Interviewer: The target is transcription antitermination protein NusB from Bacillota, with this sequence: MSRRIARDSAYKLIFEYLFRKERDGFTLDIVCADSNITQADKNYIQTVYDGVIDHFDELVELISSCTTGFNPERIFRPDLAALLLAAYEMKYMDDIPMPVSVSEVLELVKSYSTEKSAAFVNGVLAGVYKKLEA

Both chains are numbered sequentially, and the starting nanobody is: EVQLVESGGGLVQPGGSLRLSCAASGRTSSIFLMGWFRQAPGQEREFVALIFWRSGGSDYSDSAKGRFTISRDNAKNTVYLQMNSLKPEDTGVYFCAASELSLFGYKYWGQGTQVTVSS

Here is the predicted structure of the unmutated complex.
Amino acid sequence: MSRRIARDSAYKLIFEYLFRKERDGFTLDIVCADSNITQADKNYIQTVYDGVIDHFDELVELISSCTTGFNPERIFRPDLAALLLAAYEMKYMDDIPMPVSVSEVLELVKSYSTEKSAAFVNGVLAGVYKKLEA
Amino acid sequence: EVQLVESGGGLVQPGGSLRLSCAASGRTSSIFLMGWFRQAPGQEREFVALIFWRSGGSDYSDSAKGRFTISRDNAKNTVYLQMNSLKPEDTGVYFCAASELSLFGYKYWGQGTQVTVSS
Repeated sequence: MSRRIARDSAYKLIFEYLFRKERDGFTLDIVCADSNITQADKNYIQTVYDGVIDHFDELVELISSCTTGFNPERIFRPDLAALLLAAYEMKYMDDIPMPVSVSEVLELVKSYSTEKSAAFVNGVLAGVYKKLEA
Repeated sequence: EVQLVESGGGLVQPGGSLRLSCAASGRTSSIFLMGWFRQAPGQEREFVALIFWRSGGSDYSDSAKGRFTISRDNAKNTVYLQMNSLKPEDTGVYFCAASELSLFGYKYWGQGTQVTVSS
């Protein structure tokens, strides 16, 4: 399984979390039990999923600071999930170059959201990049 | 592999309602997320609504929010799209799509069902 597929899995788990507001152990267990997924990819999925949840308020605050008129309760959830994943990678995963996080997350947005969403997410992540670079 | 078959499309006047169905068959236990998309002639396919297979969590595009409701019947492996207050702008072919947790994007697509909103 490529890192792109593992990122897609983490994205979908984060996206579902936005509705449940509680950790879903059953779905994560299925991914972690899949013998066709490398251990590195299982570790990535678990690290990102748990990391986004553990740092949720901090990541939302970071994202909010990079937009005008942002309301996390009104934002399209597929876009928020993408922003959370990218912000977590950019802030906490030193082994992933920030431009890679941005470009890969834009591919997720194209698959799960709208074309208008891709422009929005790109603009926000440019702001996040700038804040984290400084 | 998963097969998806849409039904329920038709011709309806503005302000009317339709209920689309998407029946899933095959290896349905692998489905994590299902969605509805639509495509008008000469336009790109656009997102309408999605639902998580197990949790039932759902979300909508701006154009669908408040008018459309996505739902799931676990016993029938079927996803529905209830479309109310239909407008001519809603005209198009509606596609059902499904994704597995360990696959990129929406892997499985139905053949589509035509919805036409005109007086």

Designer: All structures and binding changes here are a model's predictions, not measurements.

Interviewer: Does the L50M/G105N mutant bind less well than the starting design?

Designer: Yes, far less well in the prediction. Originally, binder Leu50 rests against target Phe15, and the binder's Gly105 backbone hydrogen-bonds to target Asp8 and Tyr112. The mutant cannot be placed reliably, and neither substitution can be blamed alone.

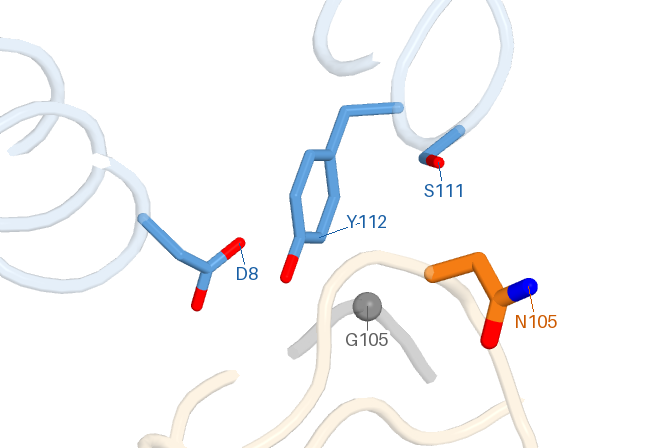
G105N near target Asp8, Ser111 and Tyr112, with the old side chain gray, the new orange and target residues blue. The close-ups each come from a single predicted structure, whose polar contacts are dashed; only those that persist from model to model count as bonds in the text.

Interviewer: How does S55D/G105F compare with the running best in affinity?

Designer: It is predicted to fall far short, with no dependable bound structure. Binder Ser55 hydrogen-bonds to target Glu16, which an aspartate might repel, while phenylalanine may crowd the glycine's site.

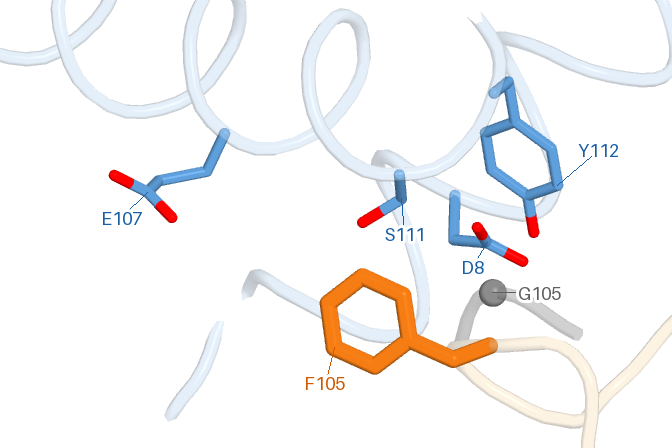
G105F near target Asp8, Glu107, Ser111 and Tyr112.

Interviewer: Is E100Y an upgrade?

Designer: No, it's a predicted sideways move, so the starting design stays. Either residue hydrogen-bonds to target Lys12 through its backbone, so the contact survives the swap.

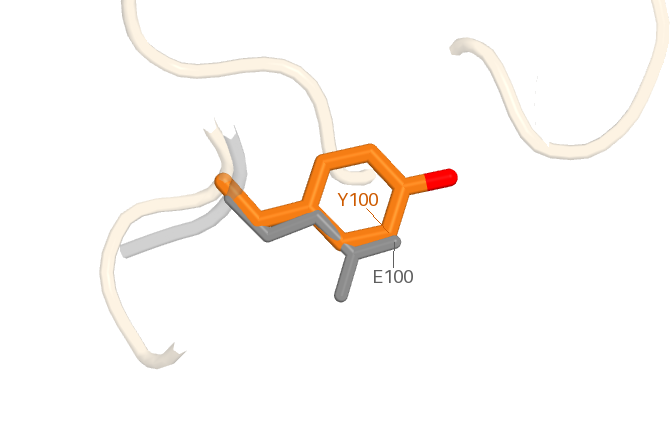
E100Y, with no target residue close enough to draw.

Interviewer: Would G105E/Y106R be worth keeping?

Designer: No, predicted binding declines sharply, and the binder's placement becomes uncertain. Glutamate may bring unwelcome bulk and charge beside target Asp8, while arginine removes the aromatic ring that lies against target Tyr112.

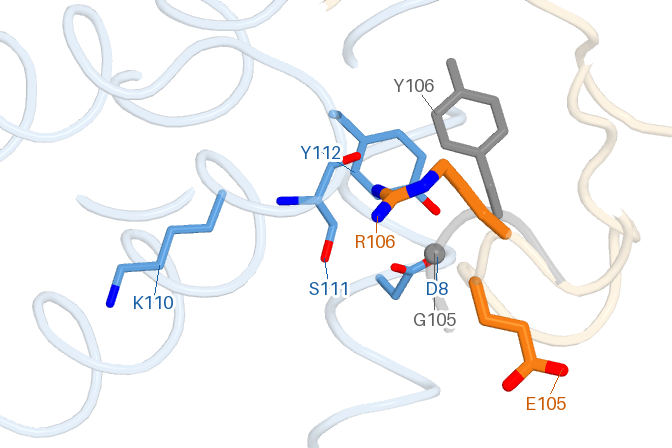
G105E/Y106R laid onto the earlier pose, with target Asp8, Lys110, Ser111 and Tyr112.

Interviewer: Does L103G weaken binding?

Designer: No, it strengthens predicted binding and becomes the running best. The backbone bond to target Lys12 persists, and binder Ser99 gains a hydrogen bond to target Tyr112, though some other contacts go. Shedding a side chain that does little packing may let CDR3 settle better.

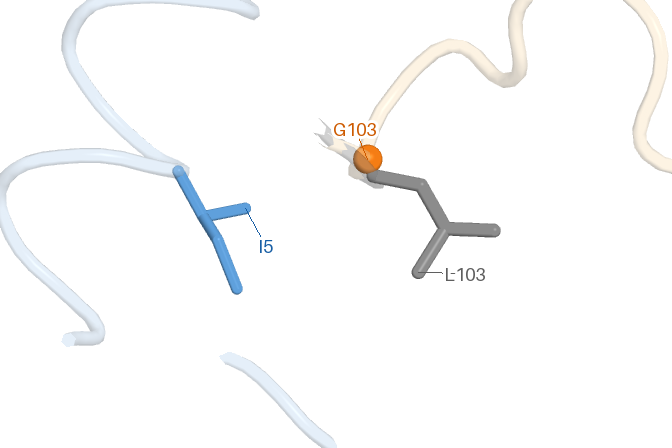
L103G near target Ile5.

Interviewer: Does S102R bind less well than the running best?

Designer: Yes, less well as modelled. Serine hydrogen-bonds to target Asp34, whereas arginine forms a salt bridge with it and touches target Val31. These seemingly favorable contacts don't explain the loss.

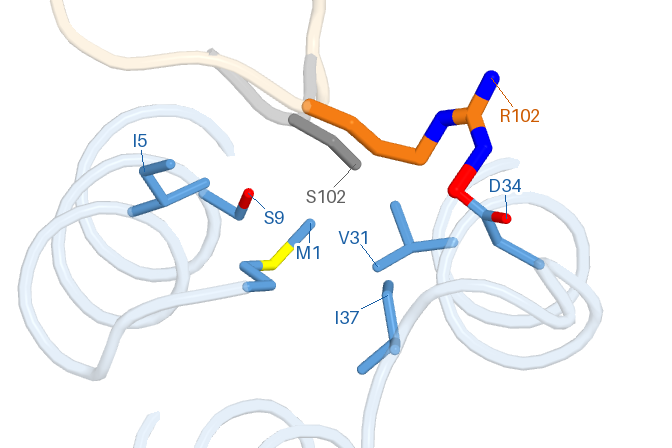
S102R near target Ile5, Ser9, Val31, Asp34 and Ile37.

Interviewer: How does G105S compare in affinity?

Designer: It falls short in the prediction, although the backbone bonds to target Asp8 and Tyr112 remain. I infer that even a small side chain strains a loop shape or close fit that suits glycine.

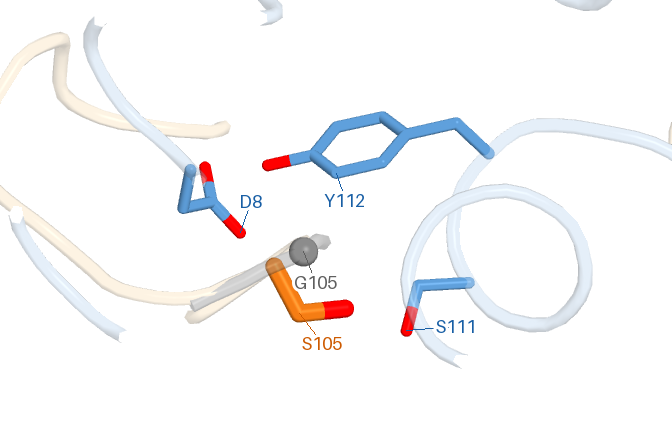
G105S near target Asp8, Ser111 and Tyr112.

Interviewer: Is F52N/S99E an upgrade over the running best?

Designer: No, it's a predicted downgrade. Binder Phe52 lies against target Phe15, Glu16 and Phe19, whereas asparagine only grazes Glu16. Binder Glu99 replaces serine's hydrogen bond to target Lys12 with a salt bridge, but the lost hydrophobic packing may outweigh that.

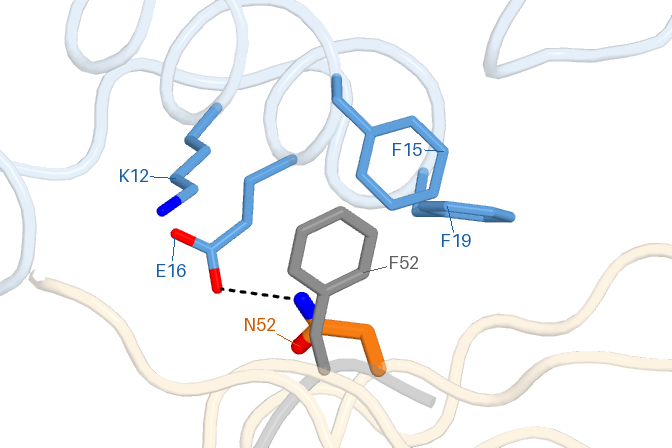
F52N near target Lys12, Phe15, Glu16 and Phe19.

Interviewer: If L101P/F104I were adopted, would it be worth keeping?

Designer: Yes, computed binding improves, and both join the running best. Binder Ile104 keeps phenylalanine's contact with target Arg4 and adds Ile5. Binder Pro101 retains target Thr27 but gives up leucine's other packing and its backbone bonds to target Ser9 and Lys12. Proline may stiffen the loop, or isoleucine may fit better; their effects aren't separated.

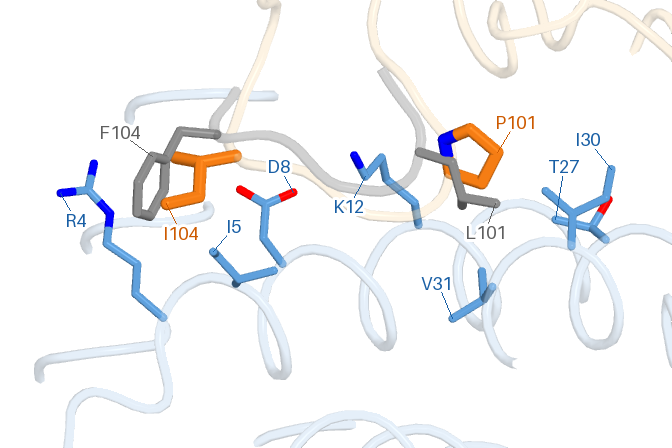
L101P/F104I near target Arg4, Ile5, Lys12 and Thr27.

Interviewer: Does E100W/G105W weaken binding?

Designer: Yes, severely, in the model. Binder Trp100 keeps the backbone bond to target Lys12. Binder Trp105 presses against target Tyr11, Lys12, Phe15 and Tyr112, but loses glycine's backbone bonds to Asp8 and Tyr112. The added packing seems a poor replacement.

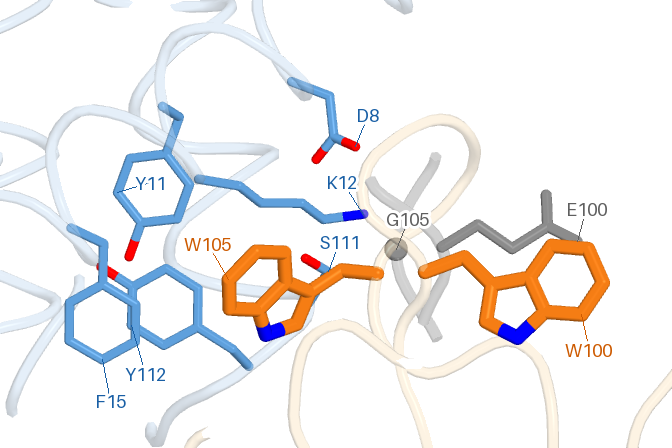
E100W/G105W near target Asp8, Tyr11, Lys12, Phe15 and Tyr112.

Interviewer: Does the E100D mutant bind less well?

Designer: Yes, it is expected to. The backbone bond to target Lys12 holds, but binder Ser102 loses contact with target Val31 and Ile37, and binder Gly103 loses a backbone bond to target Ser9. The shorter side chain may act indirectly, by reshaping the loop.

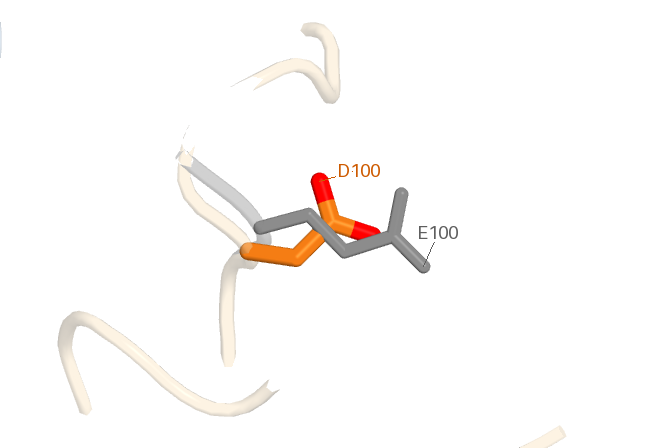
E100D, with no target residue close enough to draw.

Interviewer: How does F32L/F52L compare with the running best?

Designer: It outperforms it in the prediction, so both substitutions carry forward. Binder Leu52 still covers target Phe15, Glu16 and Phe19, while binder Leu32 keeps target Lys12 but releases Glu16 and Thr27. Binder Leu33 shifts from target Tyr112 to Phe15, and binder Pro101 reaches target Ile30. Smaller hydrophobic residues may help their neighbors seat themselves.

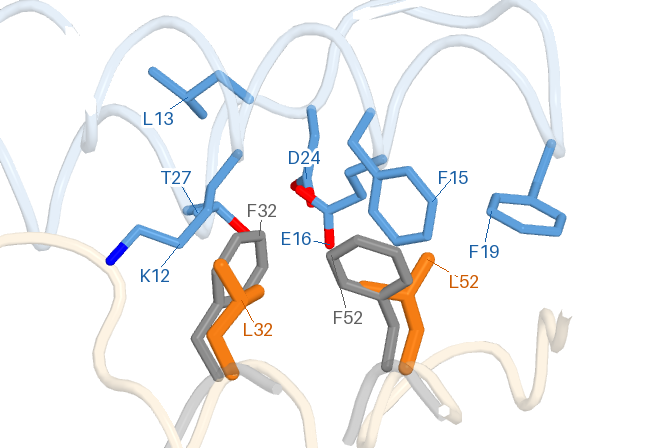
F32L/F52L near target Lys12, Phe15, Glu16, Phe19 and Thr27.

Interviewer: Is L32D/I104M an upgrade?

Designer: No, it's a computed downgrade. Binder Asp32 adds a salt bridge to target Lys12, and binder Met104 adds contact with target Asp8. However, binder Leu33 leaves target Phe15, and binder Pro101 leaves target Thr27 and Ile30, which may cost more than the new contacts provide.

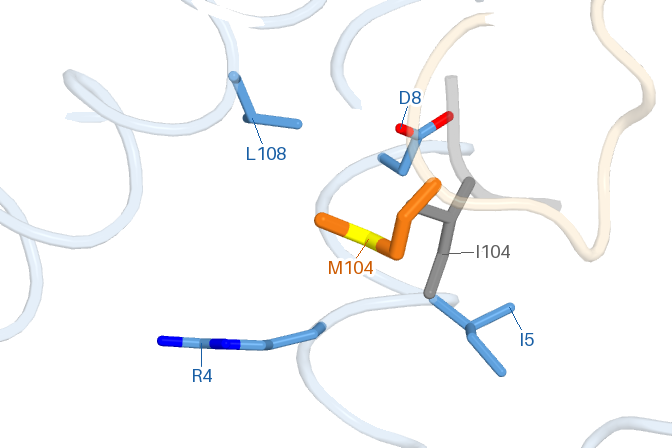
I104M near target Arg4, Ile5, Asp8 and Leu108.

Interviewer: Would G103W be worth keeping?

Designer: No, predicted binding drops steeply. Glycine only brushes target Ile5, Asp8, Ser9 and Lys12. Tryptophan makes a backbone bond to Lys12, but binder Ser102 loses target Val31. Since glycine also beats leucine here, bulk probably hinders the loop's fit.

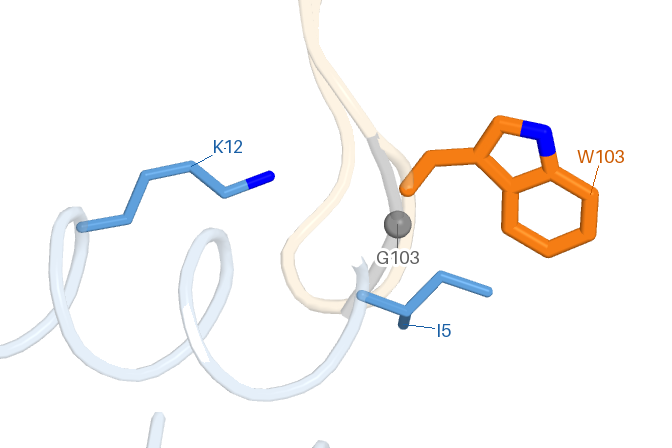
G103W near target Ile5 and Lys12.

Interviewer: Does D59L weaken binding?

Designer: Yes, the predicted loss is large. Binder Asp59 forms a salt bridge with target Arg77 and hydrogen-bonds to its backbone. Leucine can do neither, and its extra contact with target Phe15 and Phe19 apparently cannot compensate.

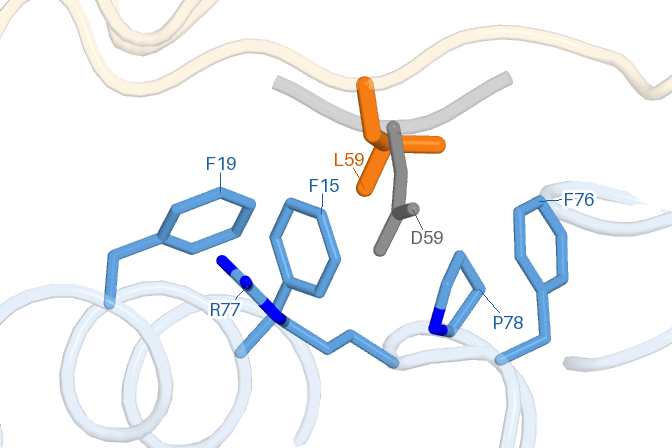
D59L near target Phe15, Phe19, Phe76, Arg77 and Pro78.

Interviewer: Does G57P/G105S bind less well than the running best?

Designer: Yes, far less well as modelled. Binder Pro57 leans on target Phe19, which glycine hardly reaches, and binder Ser105 keeps its backbone bonds while adding a hydrogen bond to target Ser111. These contacts don't explain the decline, though losing both glycines may restrict the backbone.

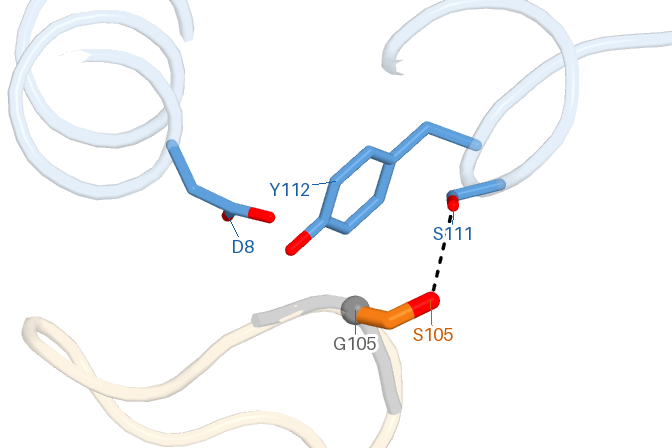
G105S near target Asp8, Ser111 and Tyr112.

Interviewer: Which design is best overall?

Designer: The one carrying F32L/F52L/L101P/L103G/F104I, which has a confidently modelled interface and is predicted to bind far better than the start: EVQLVESGGGLVQPGGSLRLSCAASGRTSSILLMGWFRQAPGQEREFVALILWRSGGSDYSDSAKGRFTISRDNAKNTVYLQMNSLKPEDTGVYFCAASEPSGIGYKYWGQGTQVTVSS

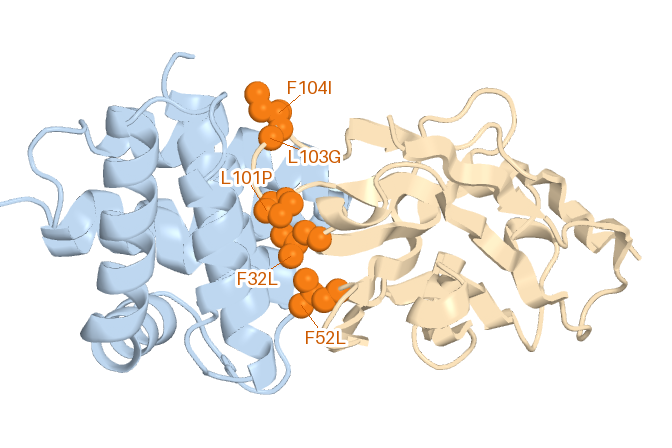
The final complex, with the target pale blue, the binder pale orange and substituted side chains as orange spheres.

Interviewer: What does this target want from a binder?

Designer: The predictions favor hydrophobic cover for target Phe15 from binder Leu33, Leu50 and Leu52, with the last also reaching target Phe19. Nearby, they favor binder Asp59 paired with target Arg77, while binder Phe47 rests on target Phe76.

In CDR3, they favor glycine at 103 and 105, with the Gly105 backbone bonded to target Asp8 and Tyr112. Binder Ser99 and the Glu100 backbone hold target Lys12, and the small, polar Ser102 meets target Asp34. Binder Pro101, Ile104 and Tyr106 supply packing against target Thr27, Ile5 and Tyr112, respectively.

They argue against bulk at binder positions 103 and 105, leucine at 59, aspartate at 100 and arginine at 102. Polar replacements at 32 and 52 also look unfavorable, though only paired substitutions support that. An added salt bridge or extra packing does not by itself ensure better predicted binding.